# Shaping a minibinder against YebG

The starting design is an 85-residue minibinder that rests two helices against damage-inducible protein YebG from Gammaproteobacteria.

Target: MAVEIEYVVVRNGEKKMTFASKKEAEAWDKMLDMAEALSDWLAESPVELDEAQREALGLFFAERKEDLQNLLRGGKRPDPEPKKTKGELKAVDAA

Starting binder: GGSSSRFKYKNKEEALDFLEDLIDILQIMYDGAVDDYRRARAALAASGGSSSELIERARALREEIEEARNDIDMLREAYREIRND

Predicted structure:
């Protein structure tokens, strides 16, 4: 016999999802806040998308926020090579 | 506006530009997910097919690919309808 703890994300009085850790539940809840903000932003776009379309897009981007940020910042994947600094070539942990 | 398109807009050029940019972003994310999926599948095969982490990663990437495809298809339909309006 084992005791398990589950954390439930509740939004607007509705149970949305359960997690084994509080940290995961809180991260998911914050991601949903971002998805709603993106959906609201899409409502101001030059094209009227319906609510379901805006929610789907908002959620897709919010779940992949880091990928979206990298794309918008540079338009490409970051170079995986070791970093180089001006005037000195290093691969050190102390930086 | 009062056009025959199912997608309402105020300025045709702005709507098409917005849709192009959004589709471009999603397409790049889609292509990246496909590449990641192929790598996860290859790593899973190299591990003998037993890594639960790689199995779950491949499943999540397939879902991302499907969701991105659906979003892209919807936006391309909007683009075509507005362009032809």

Binder helix 1 runs from the target's Ser45–Glu48 loop across Phe60, Phe61 and Leu71. Helix 2 lies along the target's Gln53, Leu57, Phe60 and Arg64 and also reaches Val47.

None of these binders has been made or assayed, so all structures and outcomes are computed. Each design mutates the template, meaning the best binder so far. Mutated residues are always the binder's, and the partners they touch are the target's.

## N11K, F18L, Y30R

Problem: Phe18 packs against Ser45 and Pro46, while Asn11 and Tyr30 have no steady partner. What do these mutations do together?

Solution: Computed binding drops sharply, and no reliable pose emerges. Only F18L alters a contact, making it a suspect, but this design cannot separate the three.

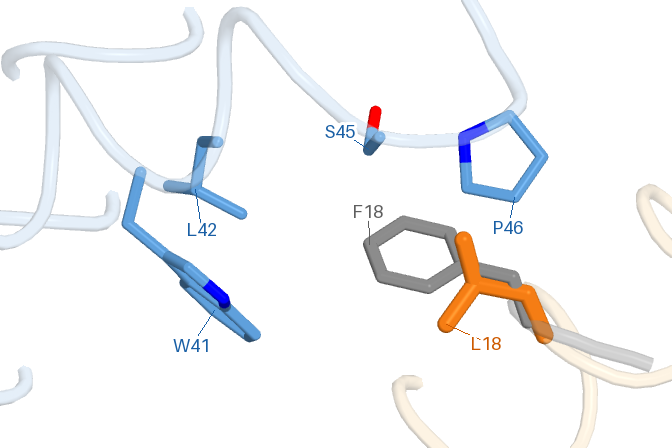
F18L overlaid on the template's pose, old side chain gray and new orange, with target Trp41, Leu42, Ser45 and Pro46 in blue. Each close-up shows one of several predicted models, with close polar atoms joined by dashes; the text counts only contacts that most of the models share.

## F18L

Problem: What if the only change is leucine for the ring that touches Ser45 and Pro46?

Solution: The modelled interaction gets much weaker, with no dependable placement. In this template, the loop contact probably needs the ring's broad surface.

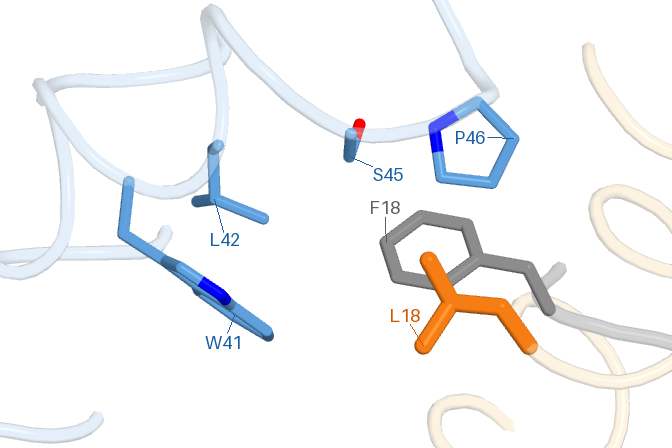
F18L beside target Trp41, Leu42, Ser45 and Pro46.

## I82Q

Problem: Ile82, late in helix 2, leans on Val47. Can a polar glutamine serve there?

Solution: By the model, the design is far less likely to bind, and its pose is uncertain. It may lose a hydrophobic contact with nothing to compensate.

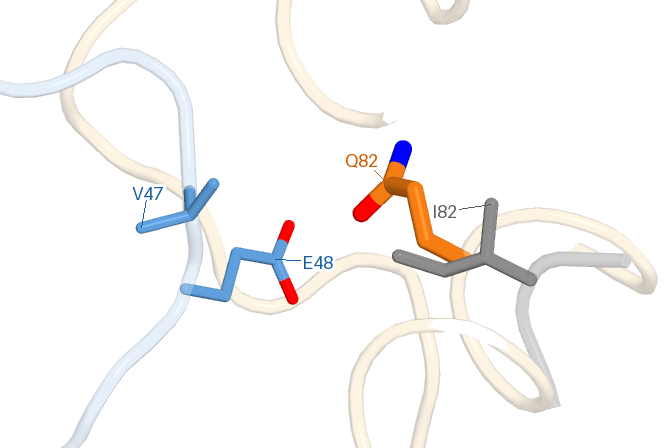
I82Q near target Val47 and Glu48.

## F18L, A40V, S47A

Problem: Phe18 meets Ser45 and Pro46, whereas Ala40 and Ser47 hold no lasting contact. How does this combination fare?

Solution: It is predicted to destabilize the complex greatly, leaving the pose unresolved. The added mutations do not offset F18L.

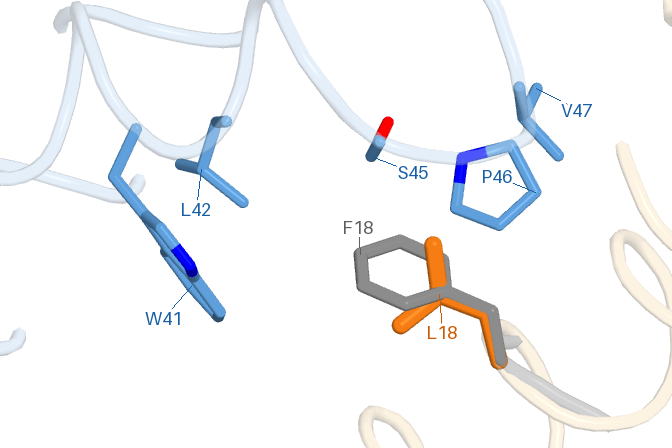
F18L overlaid on the template's pose, with target Trp41, Leu42 and Ser45–Val47.

## F18L, A40V, I82Q

Problem: Phe18 touches Ser45 and Pro46, Ile82 touches Val47, and Ala40 has no regular partner. What follows when all three change?

Solution: Computed binding falls steeply, without a trustworthy pose. Both loop mutations were costly alone, and combining them with A40V brings no rescue.

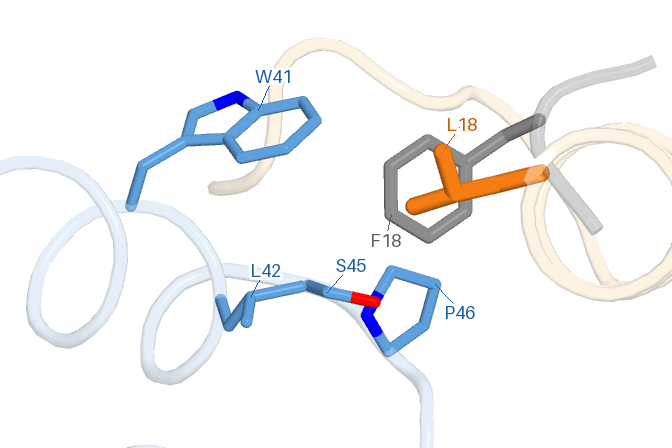
F18L with target Trp41, Leu42, Ser45 and Pro46.

## F7L, L22I, L75F

Problem: Phe7 grazes Val47, Glu48 and Gln53, Leu22 meets Phe61, and Leu75 meets Leu57. Are these hydrophobic side chains interchangeable?

Solution: The modelled interaction weakens greatly and no clear pose forms. Shape may matter as much as hydrophobicity, though no single mutation can be blamed.

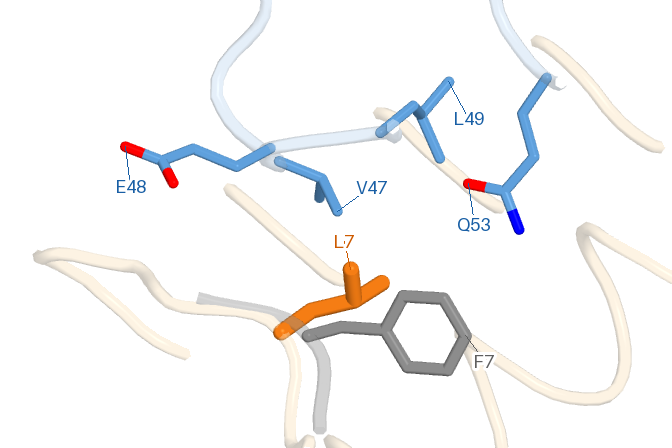
F7L overlaid on the template's pose, with target Val47, Glu48, Leu49 and Gln53.

## F18Q

Problem: How does an amide do in place of Phe18, against Ser45 and Pro46?

Solution: Binding becomes far less likely, by the model, which cannot place the binder reliably. Glutamine presumably offers too little nonpolar surface.

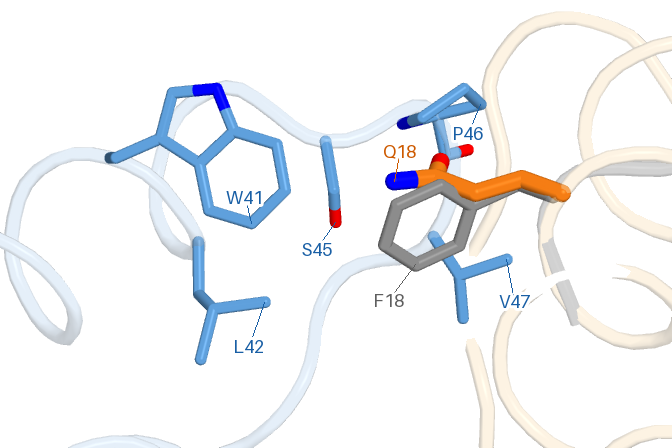
F18Q overlaid on the template's pose, with target Trp41, Leu42 and Ser45–Val47.

## E14I, D36N, L75R

Problem: Glu14 rests on Pro46, Asp36 forms a salt bridge with Arg77, and Leu75 packs against Leu57. What does redistributing charge do?

Solution: Computed binding goes down heavily, and the pose is undefined. Losing the salt bridge or putting charge beside Leu57 could each contribute.

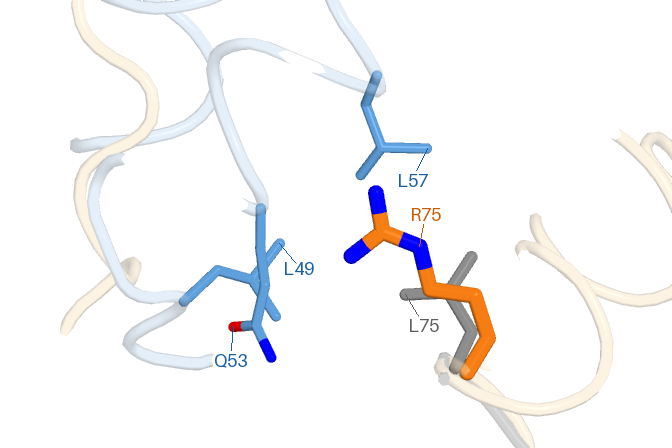
L75R overlaid on the template's pose, with target Leu49, Gln53 and Leu57.

## L26F

Problem: Leu26 sits against Phe60 and Phe61. How does another aromatic ring fit here?

Solution: L26F is predicted to destabilize the complex severely, and no convincing pose remains. Rings can stack well, but this spot seems shaped for leucine.

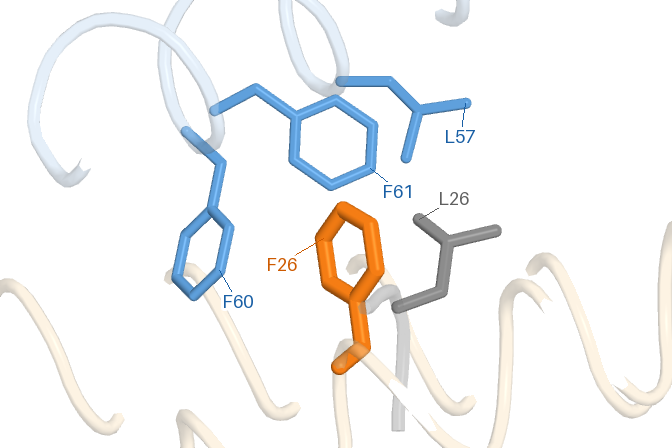
L26F among target Leu57, Phe60 and Phe61.

## E14F, E64L, L75N

Problem: Glu14 touches Pro46, Glu64 packs on Phe60 and pairs with Arg64, and Leu75 touches Leu57. What if polar and nonpolar character are exchanged at each?

Solution: The modelled interaction is much weaker, with no settled pose. An amide beside Leu57 is a plausible cost, but it is not isolated.

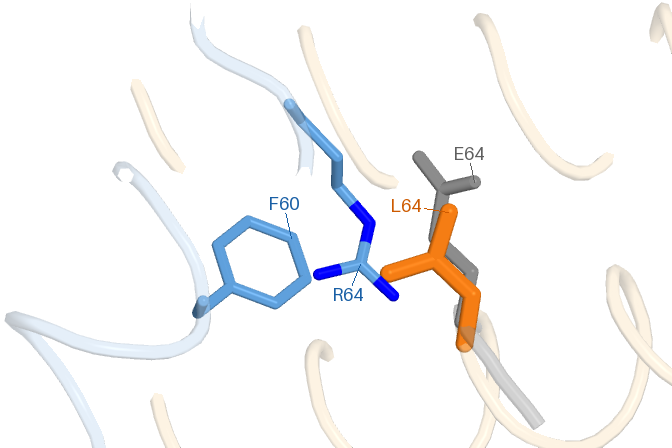
E64L overlaid on the template's pose, with target Phe60 and Arg64.

## A68S

Problem: Ala68 lies against Phe60. What difference does one hydroxyl make?

Solution: Computed binding plunges and the pose becomes unreliable. The hydroxyl may be buried without a partner, and serine also favors helices less than alanine does.

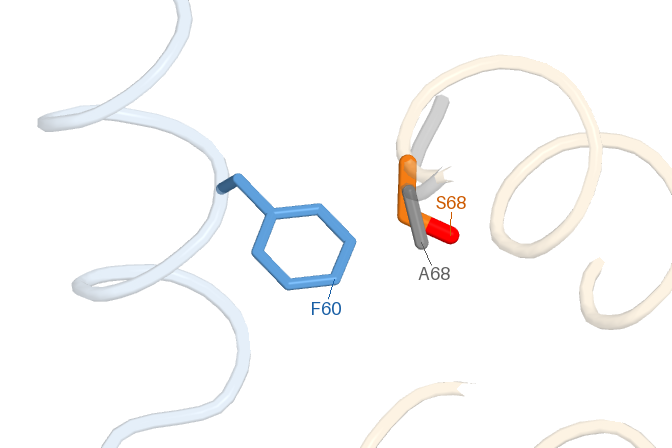
A68S against target Phe60.

## D71L, E81N, I82Q

Problem: Along helix 2, Asp71 touches Leu57, Glu81 has no steady partner, and Ile82 touches Val47. What do these mutations yield?

Solution: They are predicted to stabilize the complex, and this design becomes the template. Binder Leu71 covers Ala56, Leu57 and Phe60, while Asn81 stays uninvolved. Gln82 packs against Val47 and Glu48 and hydrogen-bonds to the backbone of Pro46 and Glu48.

The pose shifts. Binder Asn11 replaces Glu14 and Phe18 on Pro46, and Leu75 reaches Leu49. Binder Lys8 loses its backbone bond to Glu48, and Asp85 approaches that like charge.

Replacing a charge on a hydrophobic patch probably helps, though D71L is never tried alone. Since I82Q by itself was costly, it appears to depend on its companions.

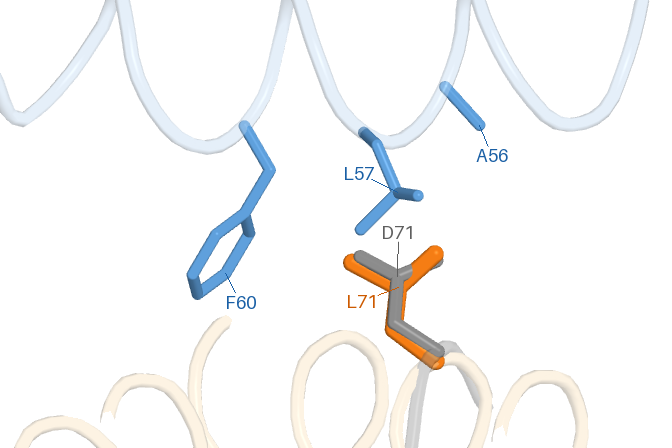
D71L against target Ala56, Leu57 and Phe60.

## L22V

Problem: Leu22 packs against Phe61. What happens with a shorter, branched side chain?

Solution: The design is much less likely to bind, by the model. Val22 touches both Leu57 and Phe61, but the pose moves, parting binder Asn11 from Pro46, Phe18 from Ser45 and Ile25 from target Leu71. Leucine's length may keep helix 1 properly seated.

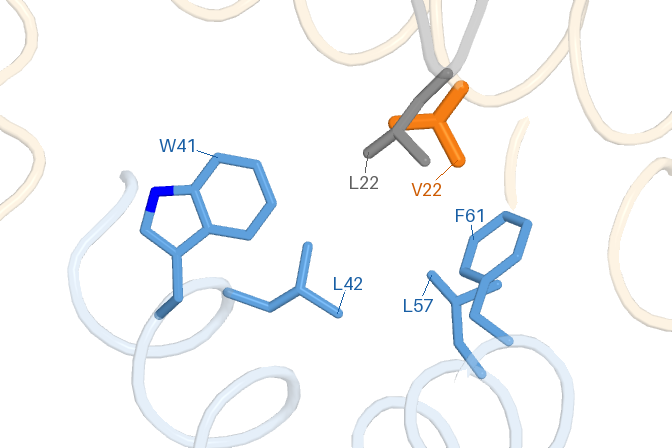
L22V with target Trp41, Leu42, Leu57 and Phe61.

## F18L

Problem: In the current template, Phe18 contacts Trp41, Leu42, Ser45 and Val47. How does leucine do here?

Solution: Computed binding goes up, and F18L joins the template. Leu18 keeps Trp41 and Val47, while the pose adjusts and binder Met74 leaves Leu57. Lost contacts alone cannot explain a gain, but the smaller side chain may suit the shifted pose. A mutation's effect depends on its background.

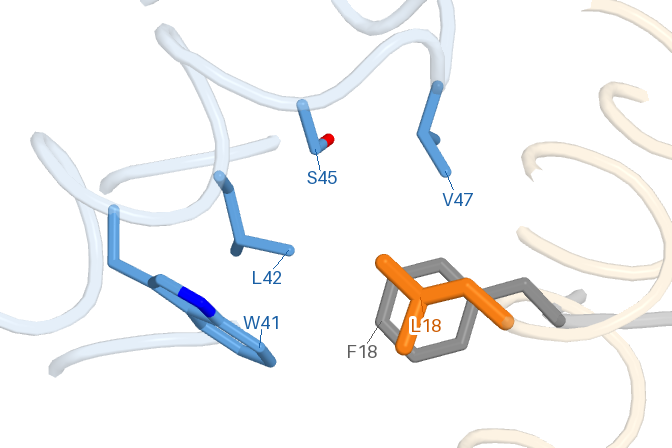
F18L with target Trp41, Leu42, Ser45 and Val47.

## E64M

Problem: Glu64 packs against Phe60 and Arg64, forming a salt bridge with the latter, but lies near the negative Asp67. What does a neutral side chain do?

Solution: The modelled interaction is about unchanged, so the template stays. Met64 retains the packing, and relief from repulsion may balance the lost salt bridge.

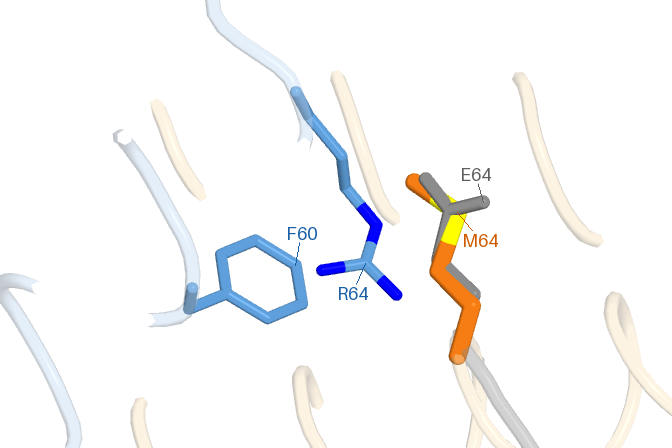
E64M beside target Phe60 and Arg64.

## I25F, E64L, D85S

Problem: Ile25 touches Phe61 and target Leu71, Glu64 meets Phe60 and Arg64, and Asp85 sits near the like-charged Glu48. What comes of adding a ring and removing two charges?

Solution: Computed binding goes down. In a shifted pose, Phe25 additionally reaches Leu68 and Leu72, and Met74 regains Leu57. Leu64 packs without a salt bridge, and Ser85 has no steady partner. The contacts do not clearly explain the decline, and wider packing is evidently no guarantee.

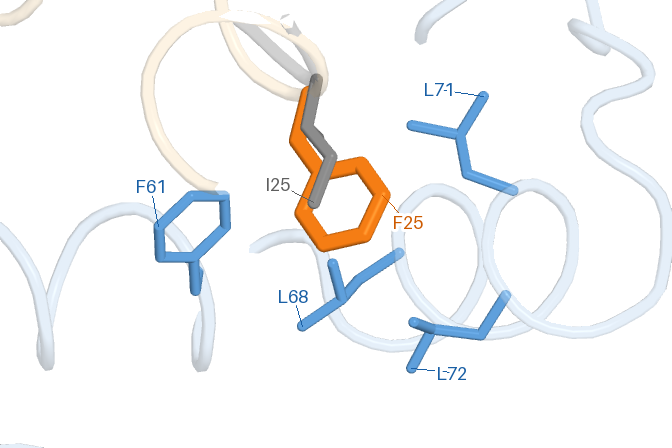
I25F with the old binder overlaid on the new pose, beside target Phe61, Leu68, Leu71 and Leu72.

## I25Y, A68L, A78D

Problem: Ile25 meets Phe61 and target Leu71, Ala68 meets Phe60, and Ala78 brushes Glu48 and Leu49. How do larger side chains fare?

Solution: The modelled interaction gets far weaker, and no credible pose appears. Crowding at 25 or 68, or a negative charge near Glu48, could be responsible.

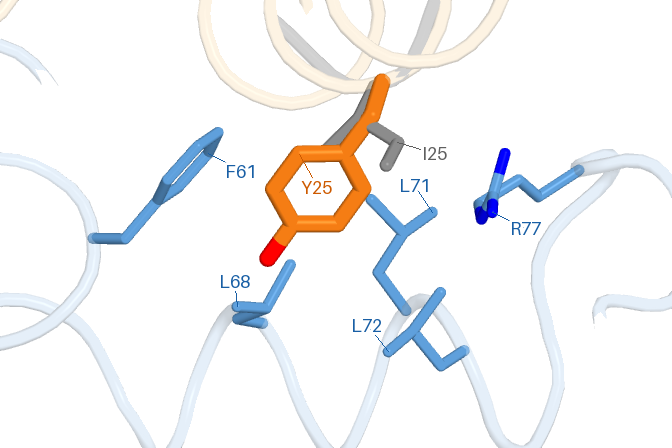
I25Y overlaid on the template's pose, with target Phe61, Leu68, Leu71, Leu72 and Arg77.

## I28E

Problem: Ile28 rests on target Leu71. What does a charge do here?

Solution: Computed binding holds roughly level, and the template is retained. Glu28 still touches target Leu71, probably through its nonpolar stem. Binder Met29 gains that same partner, and Asp36 and Glu64 form salt bridges with Arg77, without net benefit.

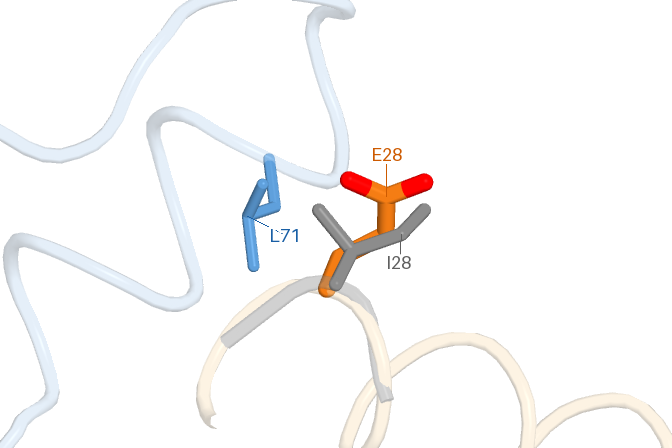
I28E with the old binder overlaid on the new pose, beside target Leu71.

## A15V, L26V, E67N

Problem: Ala15 touches Pro46 and Val47, and Leu26 touches Leu57, Phe60 and Phe61. Glu67 packs on Phe60 and pairs with Arg64, near the like-charged Glu63. What is the combined effect?

Solution: By the model, binding is far less likely, and the pose is in doubt. Altered packing, valine's poor fit in helices and the lost salt bridge are all candidates.

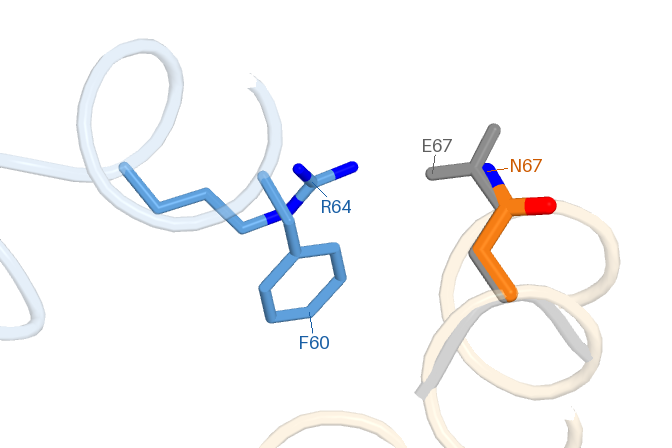
E67N overlaid on the template's pose, with target Phe60 and Arg64.

## What YebG asks of a binder

The best design carries F18L, D71L, E81N and I82Q. Its computed binding is far above the starting design's, and its interface is confidently predicted.

Final binder: GGSSSRFKYKNKEEALDLLEDLIDILQIMYDGAVDDYRRARAALAASGGSSSELIERARALREEIEEARNLIDMLREAYRNQRND

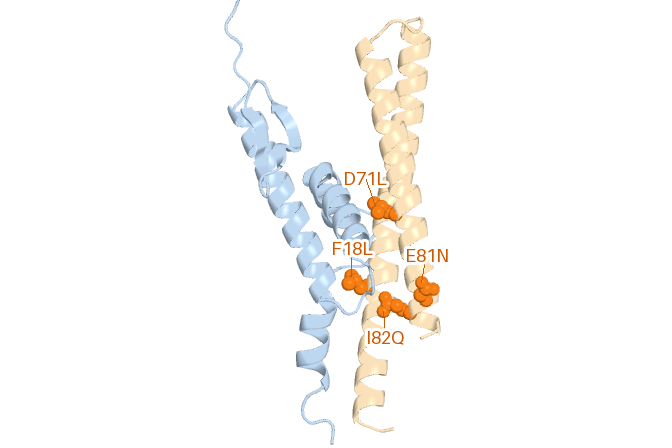
The final complex, target pale blue and binder pale orange, with side chains that differ from the start as orange spheres.

The predictions favor closely fitted nonpolar side chains over the target's Leu57, Phe60 and Phe61. The binder supplies leucines at 22, 26, 71 and 75, along with Ile25, Met29 and the small Ala68. Valine at 22, phenylalanine at 26 and serine at 68 each carry a large predicted cost, though the last two are tried only on the starting design.

Around the target's Trp41 and Pro46–Glu48, the model favors binder Ala15 and Leu18 for packing and Gln82 for backbone hydrogen bonds. Leu18 and Gln82 succeed only in designs that also carry D71L and E81N, so they should not be transplanted alone.

Binder Glu64 and Glu67 pair with Arg64, yet position 64 accepts methionine and position 28 accepts glutamate with little predicted change. Designs with a ring at 25 or a polar residue at 75 are disfavored, although other mutations always accompany them. Overall, the predictions favor a snug hydrophobic fit over simply adding contacts.